# Editing a minibinder along a strand of thymidine kinase

The surface covered on thymidine kinase from Acetobacteraceae was an exposed β-strand and the helices and loops around it. A 69-residue minibinder paired its third strand with this edge and laid its helix alongside. All structures were computed, and every statement about binding is a prediction drawn from a modeled interface, with nothing measured.

Target sequence: MVRGILTVYAGPMFAGKSAHLLQEHPDVRSTLCLAPAFDTRSGAAIHSRVGLSRPARSVRAWPDDAAEYDHILLDEGHFMIAPHYAGDVVADINRTLDQGIHVSVSGLDTDFMRQAFDVMARLRAMADRYILLQARCHVCGAPAYWTAKKRQTAYVLETGDDDLYEARCESHWAPP

Starting binder: QEKKVEEDEDGNSILKIKLKRNGQEYLVEFRSKEPKAFKVDEETGEITVYDKNESFRKQTELSLSRLLQ

The predicted pose of the binder on its target:
Amino acid sequence: MVRGILTVYAGPMFAGKSAHLLQEHPDVRSTLCLAPAFDTRSGAAIHSRVGLSRPARSVRAWPDDAAEYDHILLDEGHFMIAPHYAGDVVADINRTLDQGIHVSVSGLDTDFMRQAFDVMARLRAMADRYILLQARCHVCGAPAYWTAKKRQTAYVLETGDDDLYEARCESHWAPP
Amino acid sequence: QEKKVEEDEDGNSILKIKLKRNGQEYLVEFRSKEPKAFKVDEETGEITVYDKNESFRKQTELSLSRLLQ
Repeated sequence: MVRGILTVYAGPMFAGKSAHLLQEHPDVRSTLCLAPAFDTRSGAAIHSRVGLSRPARSVRAWPDDAAEYDHILLDEGHFMIAPHYAGDVVADINRTLDQGIHVSVSGLDTDFMRQAFDVMARLRAMADRYILLQARCHVCGAPAYWTAKKRQTAYVLETGDDDLYEARCESHWAPP
Repeated sequence: QEKKVEEDEDGNSILKIKLKRNGQEYLVEFRSKEPKAFKVDEETGEITVYDKNESFRKQTELSLSRLLQ
């Protein structure tokens, strides 16, 4: 049995992770795209900031029909934990790879306090290819590897956009 | 360019390198159960990673190069 290849695109917000994910696998019929189910505004598609988009299945558990595909693309892997995801997505990915199916995941490696997201750290430890992408620092334009939250809110796992988050370099990152 | 080879708890080789494509820098880790070598083109500085899955590496580089500007 030839195990499938796990590829991970990680980095802060604004680093182009979803765009890289979408450009990897052009064959729509042999590829299943997955997104978190909790956000109905984005749950039916994987969107990139450069305009690339593909329909996606919004999931709360690993699809029963995953073995029918050659490739699985998973966006927002860091959100695939309780209560948004039933079970252990890392174990589900590992079983899928063991069936010879390729899996590619995009996600945030760290939160806005620079703490690791557990799913992404566990995927890094088993990935065949791990690609850490950079954004540009909002303050100075230098390479940026951190997400910063612009104002304090009650939640660590929070959907948001440019009005809540920025990318920051080491010198300009600060907690909210 | 920075290149590092490490070993994980299971004896896999982890090659850590930087790749540059379309003005974007990528820090990349390739994990393999078989030790691999890399080649530096002394004239261009280009780094080629050699492993059992050479097409796998080329696919990663191709994907990185397809980003819209």

At the start, binder residues Leu27, Glu29 and Arg31 made backbone hydrogen bonds with target residues Leu132, Tyr130 and Asp128, respectively. Each variant was built from and compared with the best design so far, called the template.

## The paired strand

L27D sharply reduced predicted binding. Leu27, midway along the binder's third strand, had rested against target Leu132 and Tyr145. The aspartate variant could not be placed reliably, so its contacts were unknown. Replacing a hydrophobic side chain with a short, charged one may have removed support that this starting interface needed.

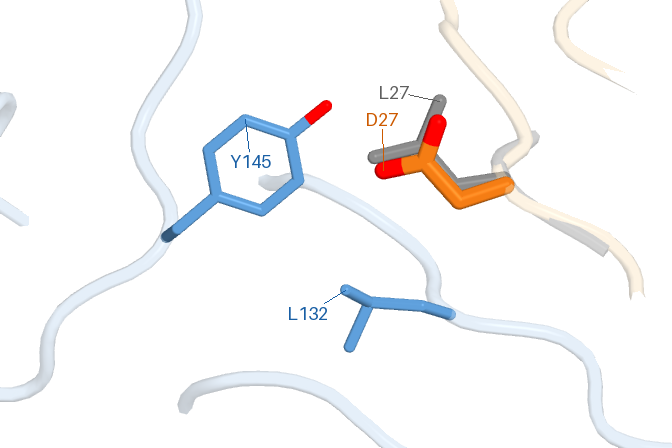
L27D beside target Leu132 and Tyr145, with the old side chain gray, the new one orange and target residues blue. Here and below, any dashes link polar atoms that lie close in one sampled model; the description keeps to bonds found in a majority of the models.

Q24L/E25T/T60H increased predicted affinity and became the template. Binder Gln24 had lacked a steady partner, whereas Leu24 lay against target Arg136 and Pro143, and nearby binder Asn22 gained a backbone hydrogen bond to Arg136. Binder Thr25 bonded to target Gln134 through its backbone, replacing the bond from Glu25. Helix position 60 lost contact with target Arg129, and binder Tyr26 let go of target His20 and Ile131. The new leucine contact was a plausible source of the gain, although the edits were not separated here.

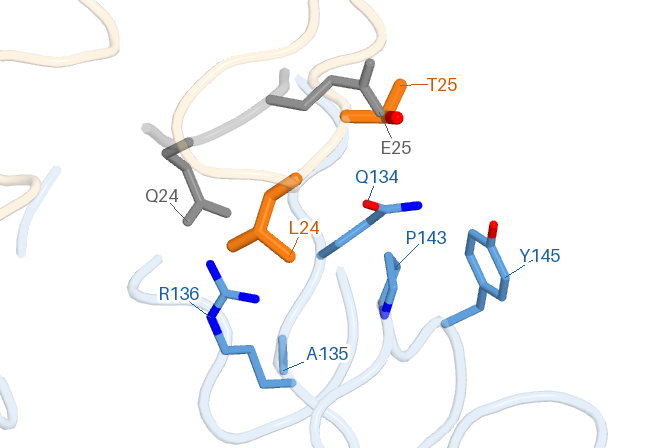
Q24L and E25T near target Gln134, Arg136, Pro143 and Tyr145.

F30S was predicted to weaken binding and was dropped. The ring of binder Phe30 had lain against target Arg129, while serine only grazed target Asp128. An aromatic ring offers arginine a broad face that a small hydroxyl side chain probably could not replace.

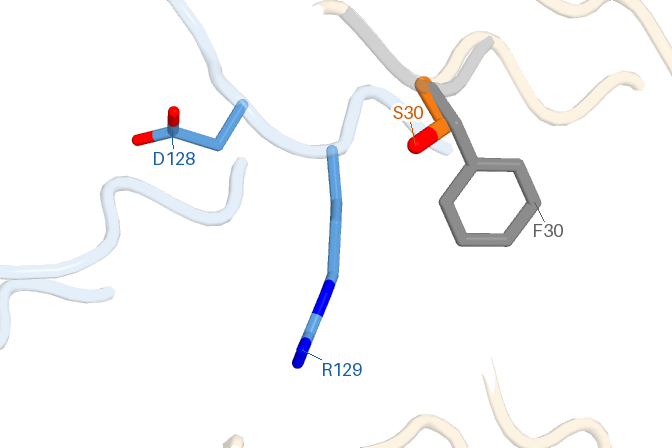
F30S with target Asp128 and Arg129.

L27D, now made on the template containing Leu24, improved predicted binding and was kept. Asp27 preserved both the backbone pairing and the side-chain contact with target Leu132. The binder shifted, bringing its Leu24, Tyr26 and Phe56 against target Gln134, His20 and Ile5, respectively, while its Leu62 left target Ile131. The same edit had thus given opposite results in two backgrounds, perhaps because the added grip at the start of the strand now let the binder resettle.

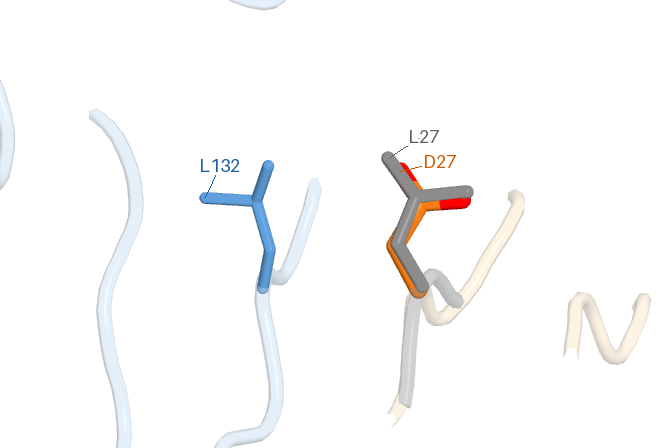
L27D next to target Leu132.

## The strand and its neighboring helix

With N12D/T25E/V28I/Q59E, predicted binding was much weaker, and the template stayed. In a shifted pose, binder positions 25 and 28 lost target Gln134 and Ile131, and helix position 59 moved from target Ile5 to Arg129. Position 12, on the binder's second strand, remained out of contact. Binder Asp27 and Arg31 also lost contacts, suggesting a general loosening of the strand that could not be assigned to one edit.

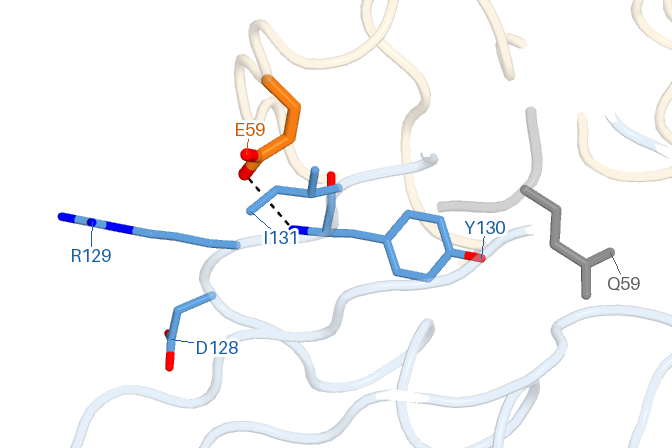
Q59E near target Asp128, Arg129, Tyr130 and Ile131, with the old binder laid onto the new pose.

N22W/Y26Q/S55L was predicted to be very harmful and was discarded. In the template, binder Tyr26 hydrogen-bonded to target His20 and lay against both it and Leu133. The backbone of binder Asn22 bonded to target Arg136, and binder Ser55 brushed target Val2. The variant had no dependable placement. Losing the tyrosine ring was one plausible cause, but the bulky tryptophan in the loop or the helix edit could also have contributed.

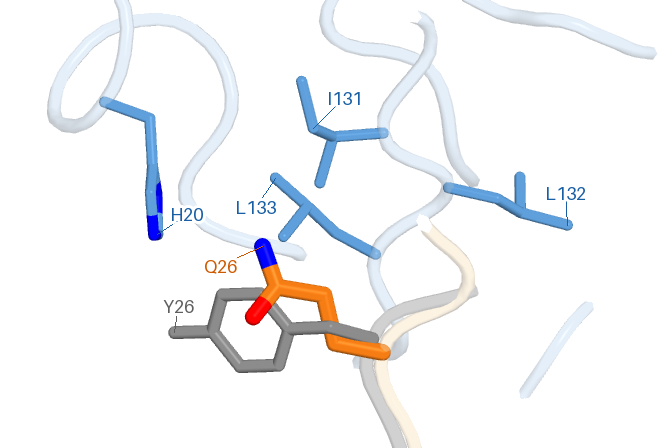
Y26Q among target His20, Ile131, Leu132 and Leu133, with the variant laid onto the earlier pose.

D27I caused a large decrease in predicted affinity, so aspartate stayed. Isoleucine kept the same contacts with target Leu132, which left the result unexplained locally. Farther away, binder Phe56 and Gln59 both lost target Ile5, hinting that position 27 influenced how the helix sat. Hydrophobicity alone was evidently a poor guide here.

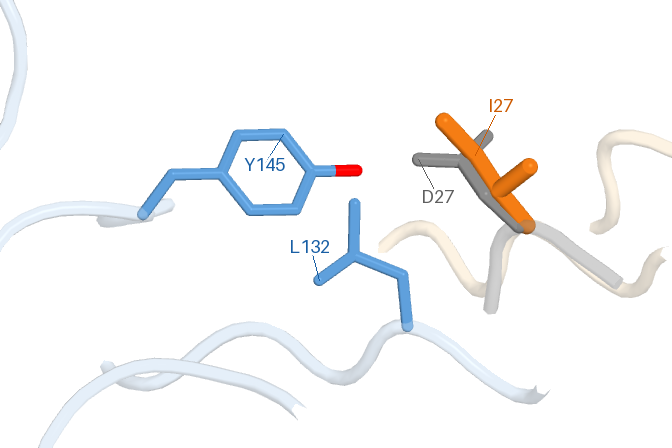
D27I beside target Leu132 and Tyr145.

## The loop and the strand it leads into

L24Q greatly weakened predicted binding and was not kept. Binder Leu24 had nestled against target Gln134, Arg136 and Pro143, and with the original glutamine restored, no reliable complex emerged. This reversal isolated one of the earlier joint edits and supported the idea that a nonpolar side chain here anchored the strand against the proline ring and the arginine's carbon stem.

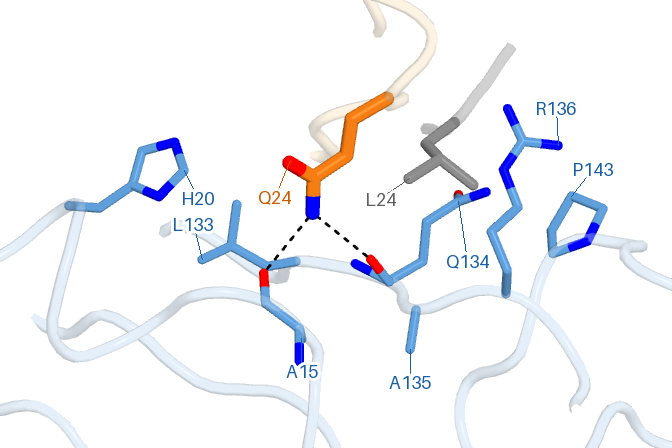
L24Q with surrounding target residues, including Gln134, Ala135, Arg136 and Pro143.

Predicted affinity decreased with L24F/E29M/Q59M, leaving the template in place. Binder Phe24 kept target Gln134 and Arg136 but exchanged Pro143 for Ala135. Binder Met29 retained the contacts with target Tyr130 and lost the glutamate's salt bridge to target Arg124, while Met59 still met target Ile5. A flat ring may have fitted position 24 less well than leucine, though the other edits clouded that reading.

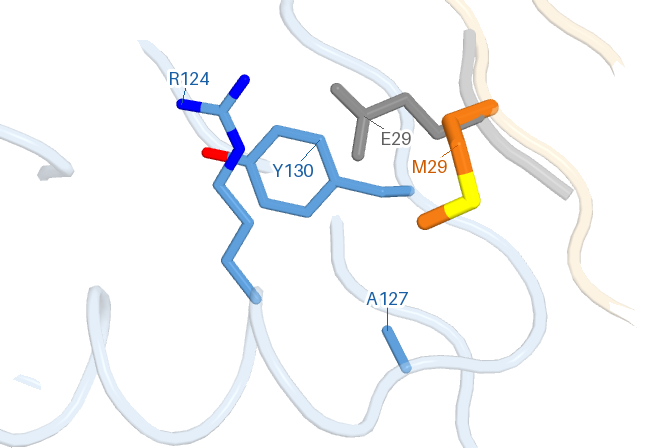
E29M near target Arg124, Ala127 and Tyr130.

G23T reduced predicted binding and was set aside. Gly23, in the binder's loop, had only skimmed target Arg136 and Pro143. Threonine added a hydrogen bond to Arg136, yet binder Asp27 and Glu29 lost their side-chain contacts with target Leu132 and Tyr130. Glycine permits turns that β-branched residues resist, so the new bond may have come at the cost of the strand's fit.

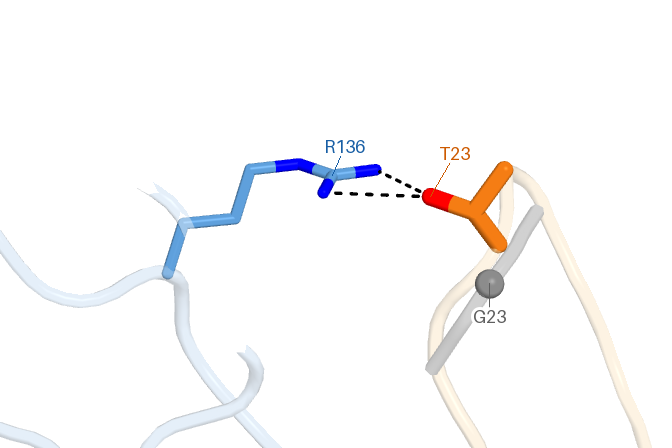
G23T beside target Arg136.

N22D/E29M/Q59S was predicted to be harmful and was not carried forward. Binder Asp22 kept the backbone bond to target Arg136, Met29 traded the salt bridge with target Arg124 for contact with Ala127, and the shorter Ser59 no longer reached target Ile5. The binder also shifted, its Leu24 leaving target Gln134. Reduced support from the helix was one possible explanation among several.

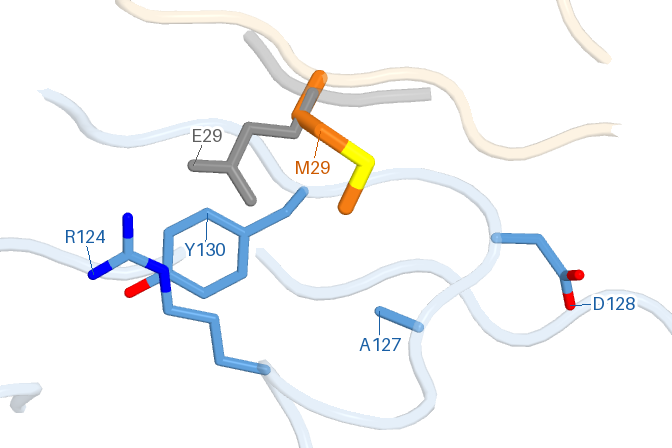
E29M with target Arg124, Ala127, Asp128 and Tyr130.

## Around target Asp128 and Arg129

E29L/F30M/R31E/N53V lowered predicted affinity steeply and was rejected. The variant found no trustworthy position on the target. In the template, binder Glu29 had engaged target Arg124 and Tyr130, Phe30 had covered target Arg129, and loop residue Asn53 had lightly met target Val2. Binder Arg31 had hydrogen-bonded to the backbone of target Arg124 and Ala125. Glutamate cannot donate such bonds, which may have mattered alongside the loss of the phenylalanine ring.

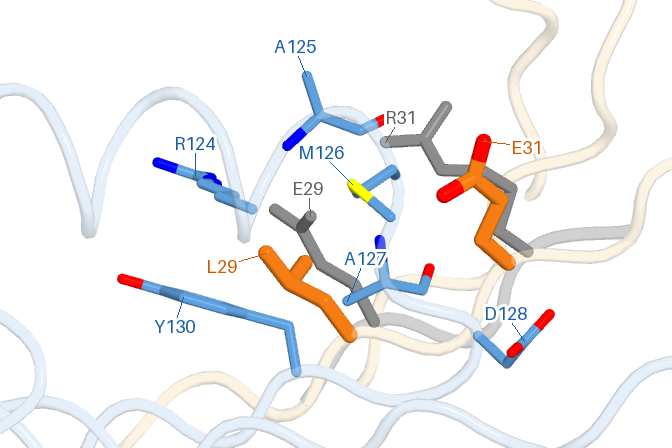
E29L and R31E near target Arg124, Ala125, Asp128 and Tyr130, with the variant laid onto the earlier pose.

For T25Q/F30L/S63T, predicted binding was weaker, and the template was retained. Binder Gln25 added a hydrogen bond to target Tyr145, helix residue Thr63 added one to target Arg129, and Leu30 still touched that arginine. However, the side chains of binder Asp27 and Glu29 came away from target Leu132 and Tyr130. As with G23T, extra hydrogen bonds apparently did not compensate for a looser fit along the strand.

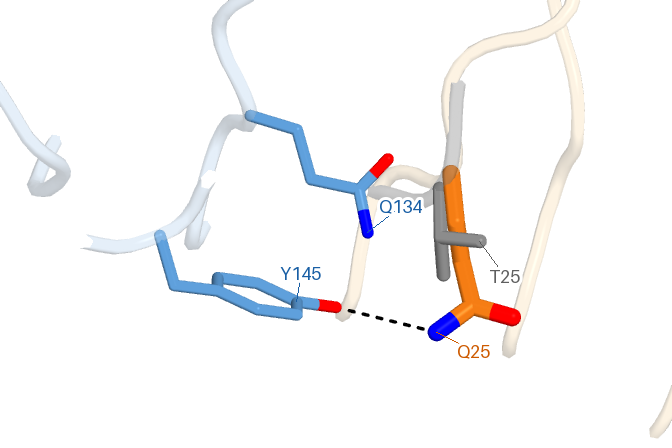
T25Q beside target Gln134 and Tyr145.

## The binder's helix

N22G/V28I/F56K/K58R was predicted to strengthen binding and became the template. Binder Lys56 kept the phenylalanine's contact with target Ile5 and formed a salt bridge with target Asp128. Lysine's long carbon chain and charged tip seemed suited to that mixed surface, although its contribution was not isolated. Binder Gly22 preserved the backbone bond to target Arg136, Ile28 stayed against target Ile131, and position 58 remained free. Elsewhere, binder Lys16 no longer sat near the like-charged target Arg124, and Arg31 lost some contacts.

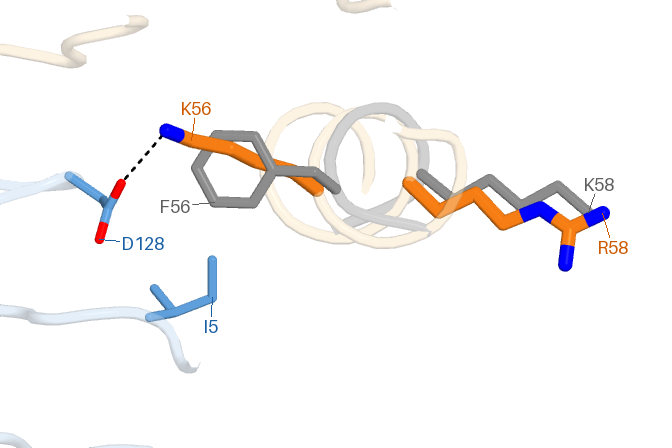
F56K and K58R with target Ile5 and Asp128.

S65I left predicted binding essentially unchanged and was not adopted. Neither serine nor isoleucine at this helix position made lasting contact with the target, which probably explained the indifference.

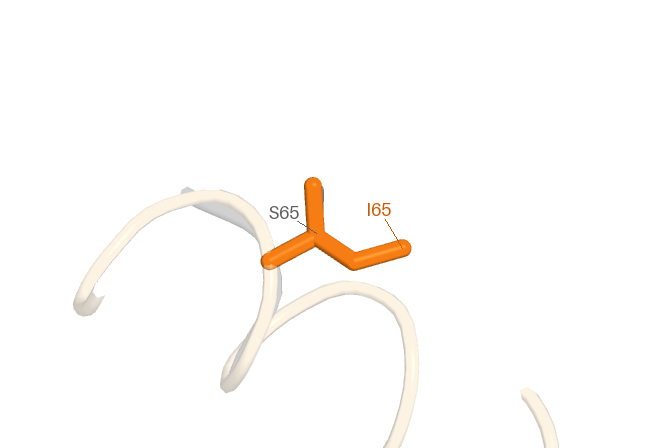
S65I, with no target residue close enough to be drawn.

## The strand opposite target Arg129 and Tyr130

E29T increased predicted affinity and was carried forward. Threonine kept the backbone pairing with target Tyr130 but gave up the side-chain contact with it and the salt bridge to target Arg124. Binder Asn53 and Lys56 gained contact with target Val2, and binder Arg66 with target Glu24, while the Lys56 salt bridge disappeared. Threonine favors β-strands and may have let the helix settle more closely. Neither salt bridge appeared essential.

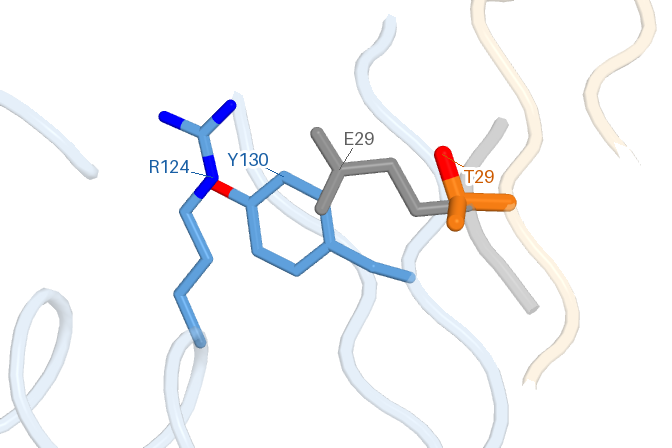
E29T near target Arg124 and Tyr130.

F30L strongly reduced predicted binding, so phenylalanine stayed. Binder Phe30 had rested on target Arg129, and the leucine variant could not be positioned with confidence. Together with the serine result and the combinations containing methionine or leucine, this suggested that the site favored an aromatic face over nonpolar bulk alone.

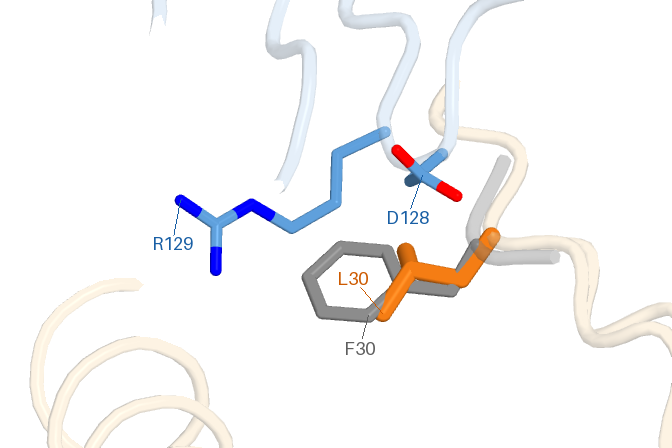
F30L beside target Asp128 and Arg129, with the variant laid onto the earlier pose.

## The whole interface

The best design was the template produced by E29T, with far stronger predicted binding than the start and a confidently modeled interface. It carried N22G/Q24L/E25T/L27D/V28I/E29T/F56K/K58R/T60H.

Final binder: QEKKVEEDEDGNSILKIKLKRGGLTYDITFRSKEPKAFKVDEETGEITVYDKNESKRRQHELSLSRLLQ

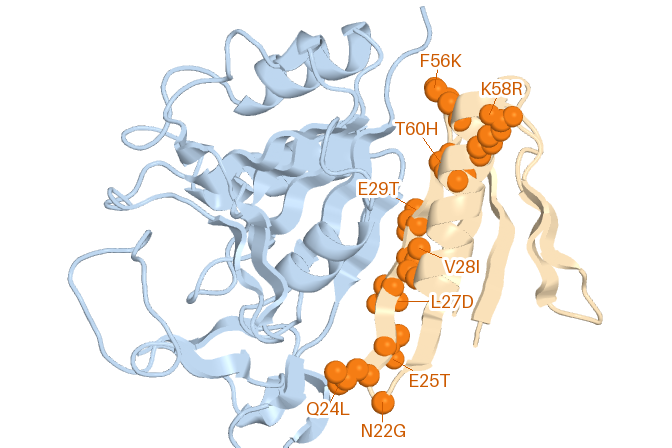
The final complex, with the target pale blue, the binder pale orange and side chains that differ from the start as orange spheres.

The predictions favored a binder strand whose backbone paired at positions 27, 29 and 31 with target Leu132, Tyr130 and Asp128. The clearest side-chain preferences were leucine at 24, against target Arg136 and Pro143, and phenylalanine at 30, against target Arg129. Single edits also favored glycine at 23, threonine at 29 and aspartate at 27, the last only in a background containing Leu24. With less direct support, the models favored binder Tyr26 beside target His20, Ile28 on target Ile131, Arg31 bonding to the target backbone, and long side chains at helix positions 56 and 59 reaching target Ile5.

The predictions argued against glutamine at binder position 24, isoleucine at 27 and removal of the ring at 30. They also disfavored variants that gained hydrogen bonds while loosening the paired strand.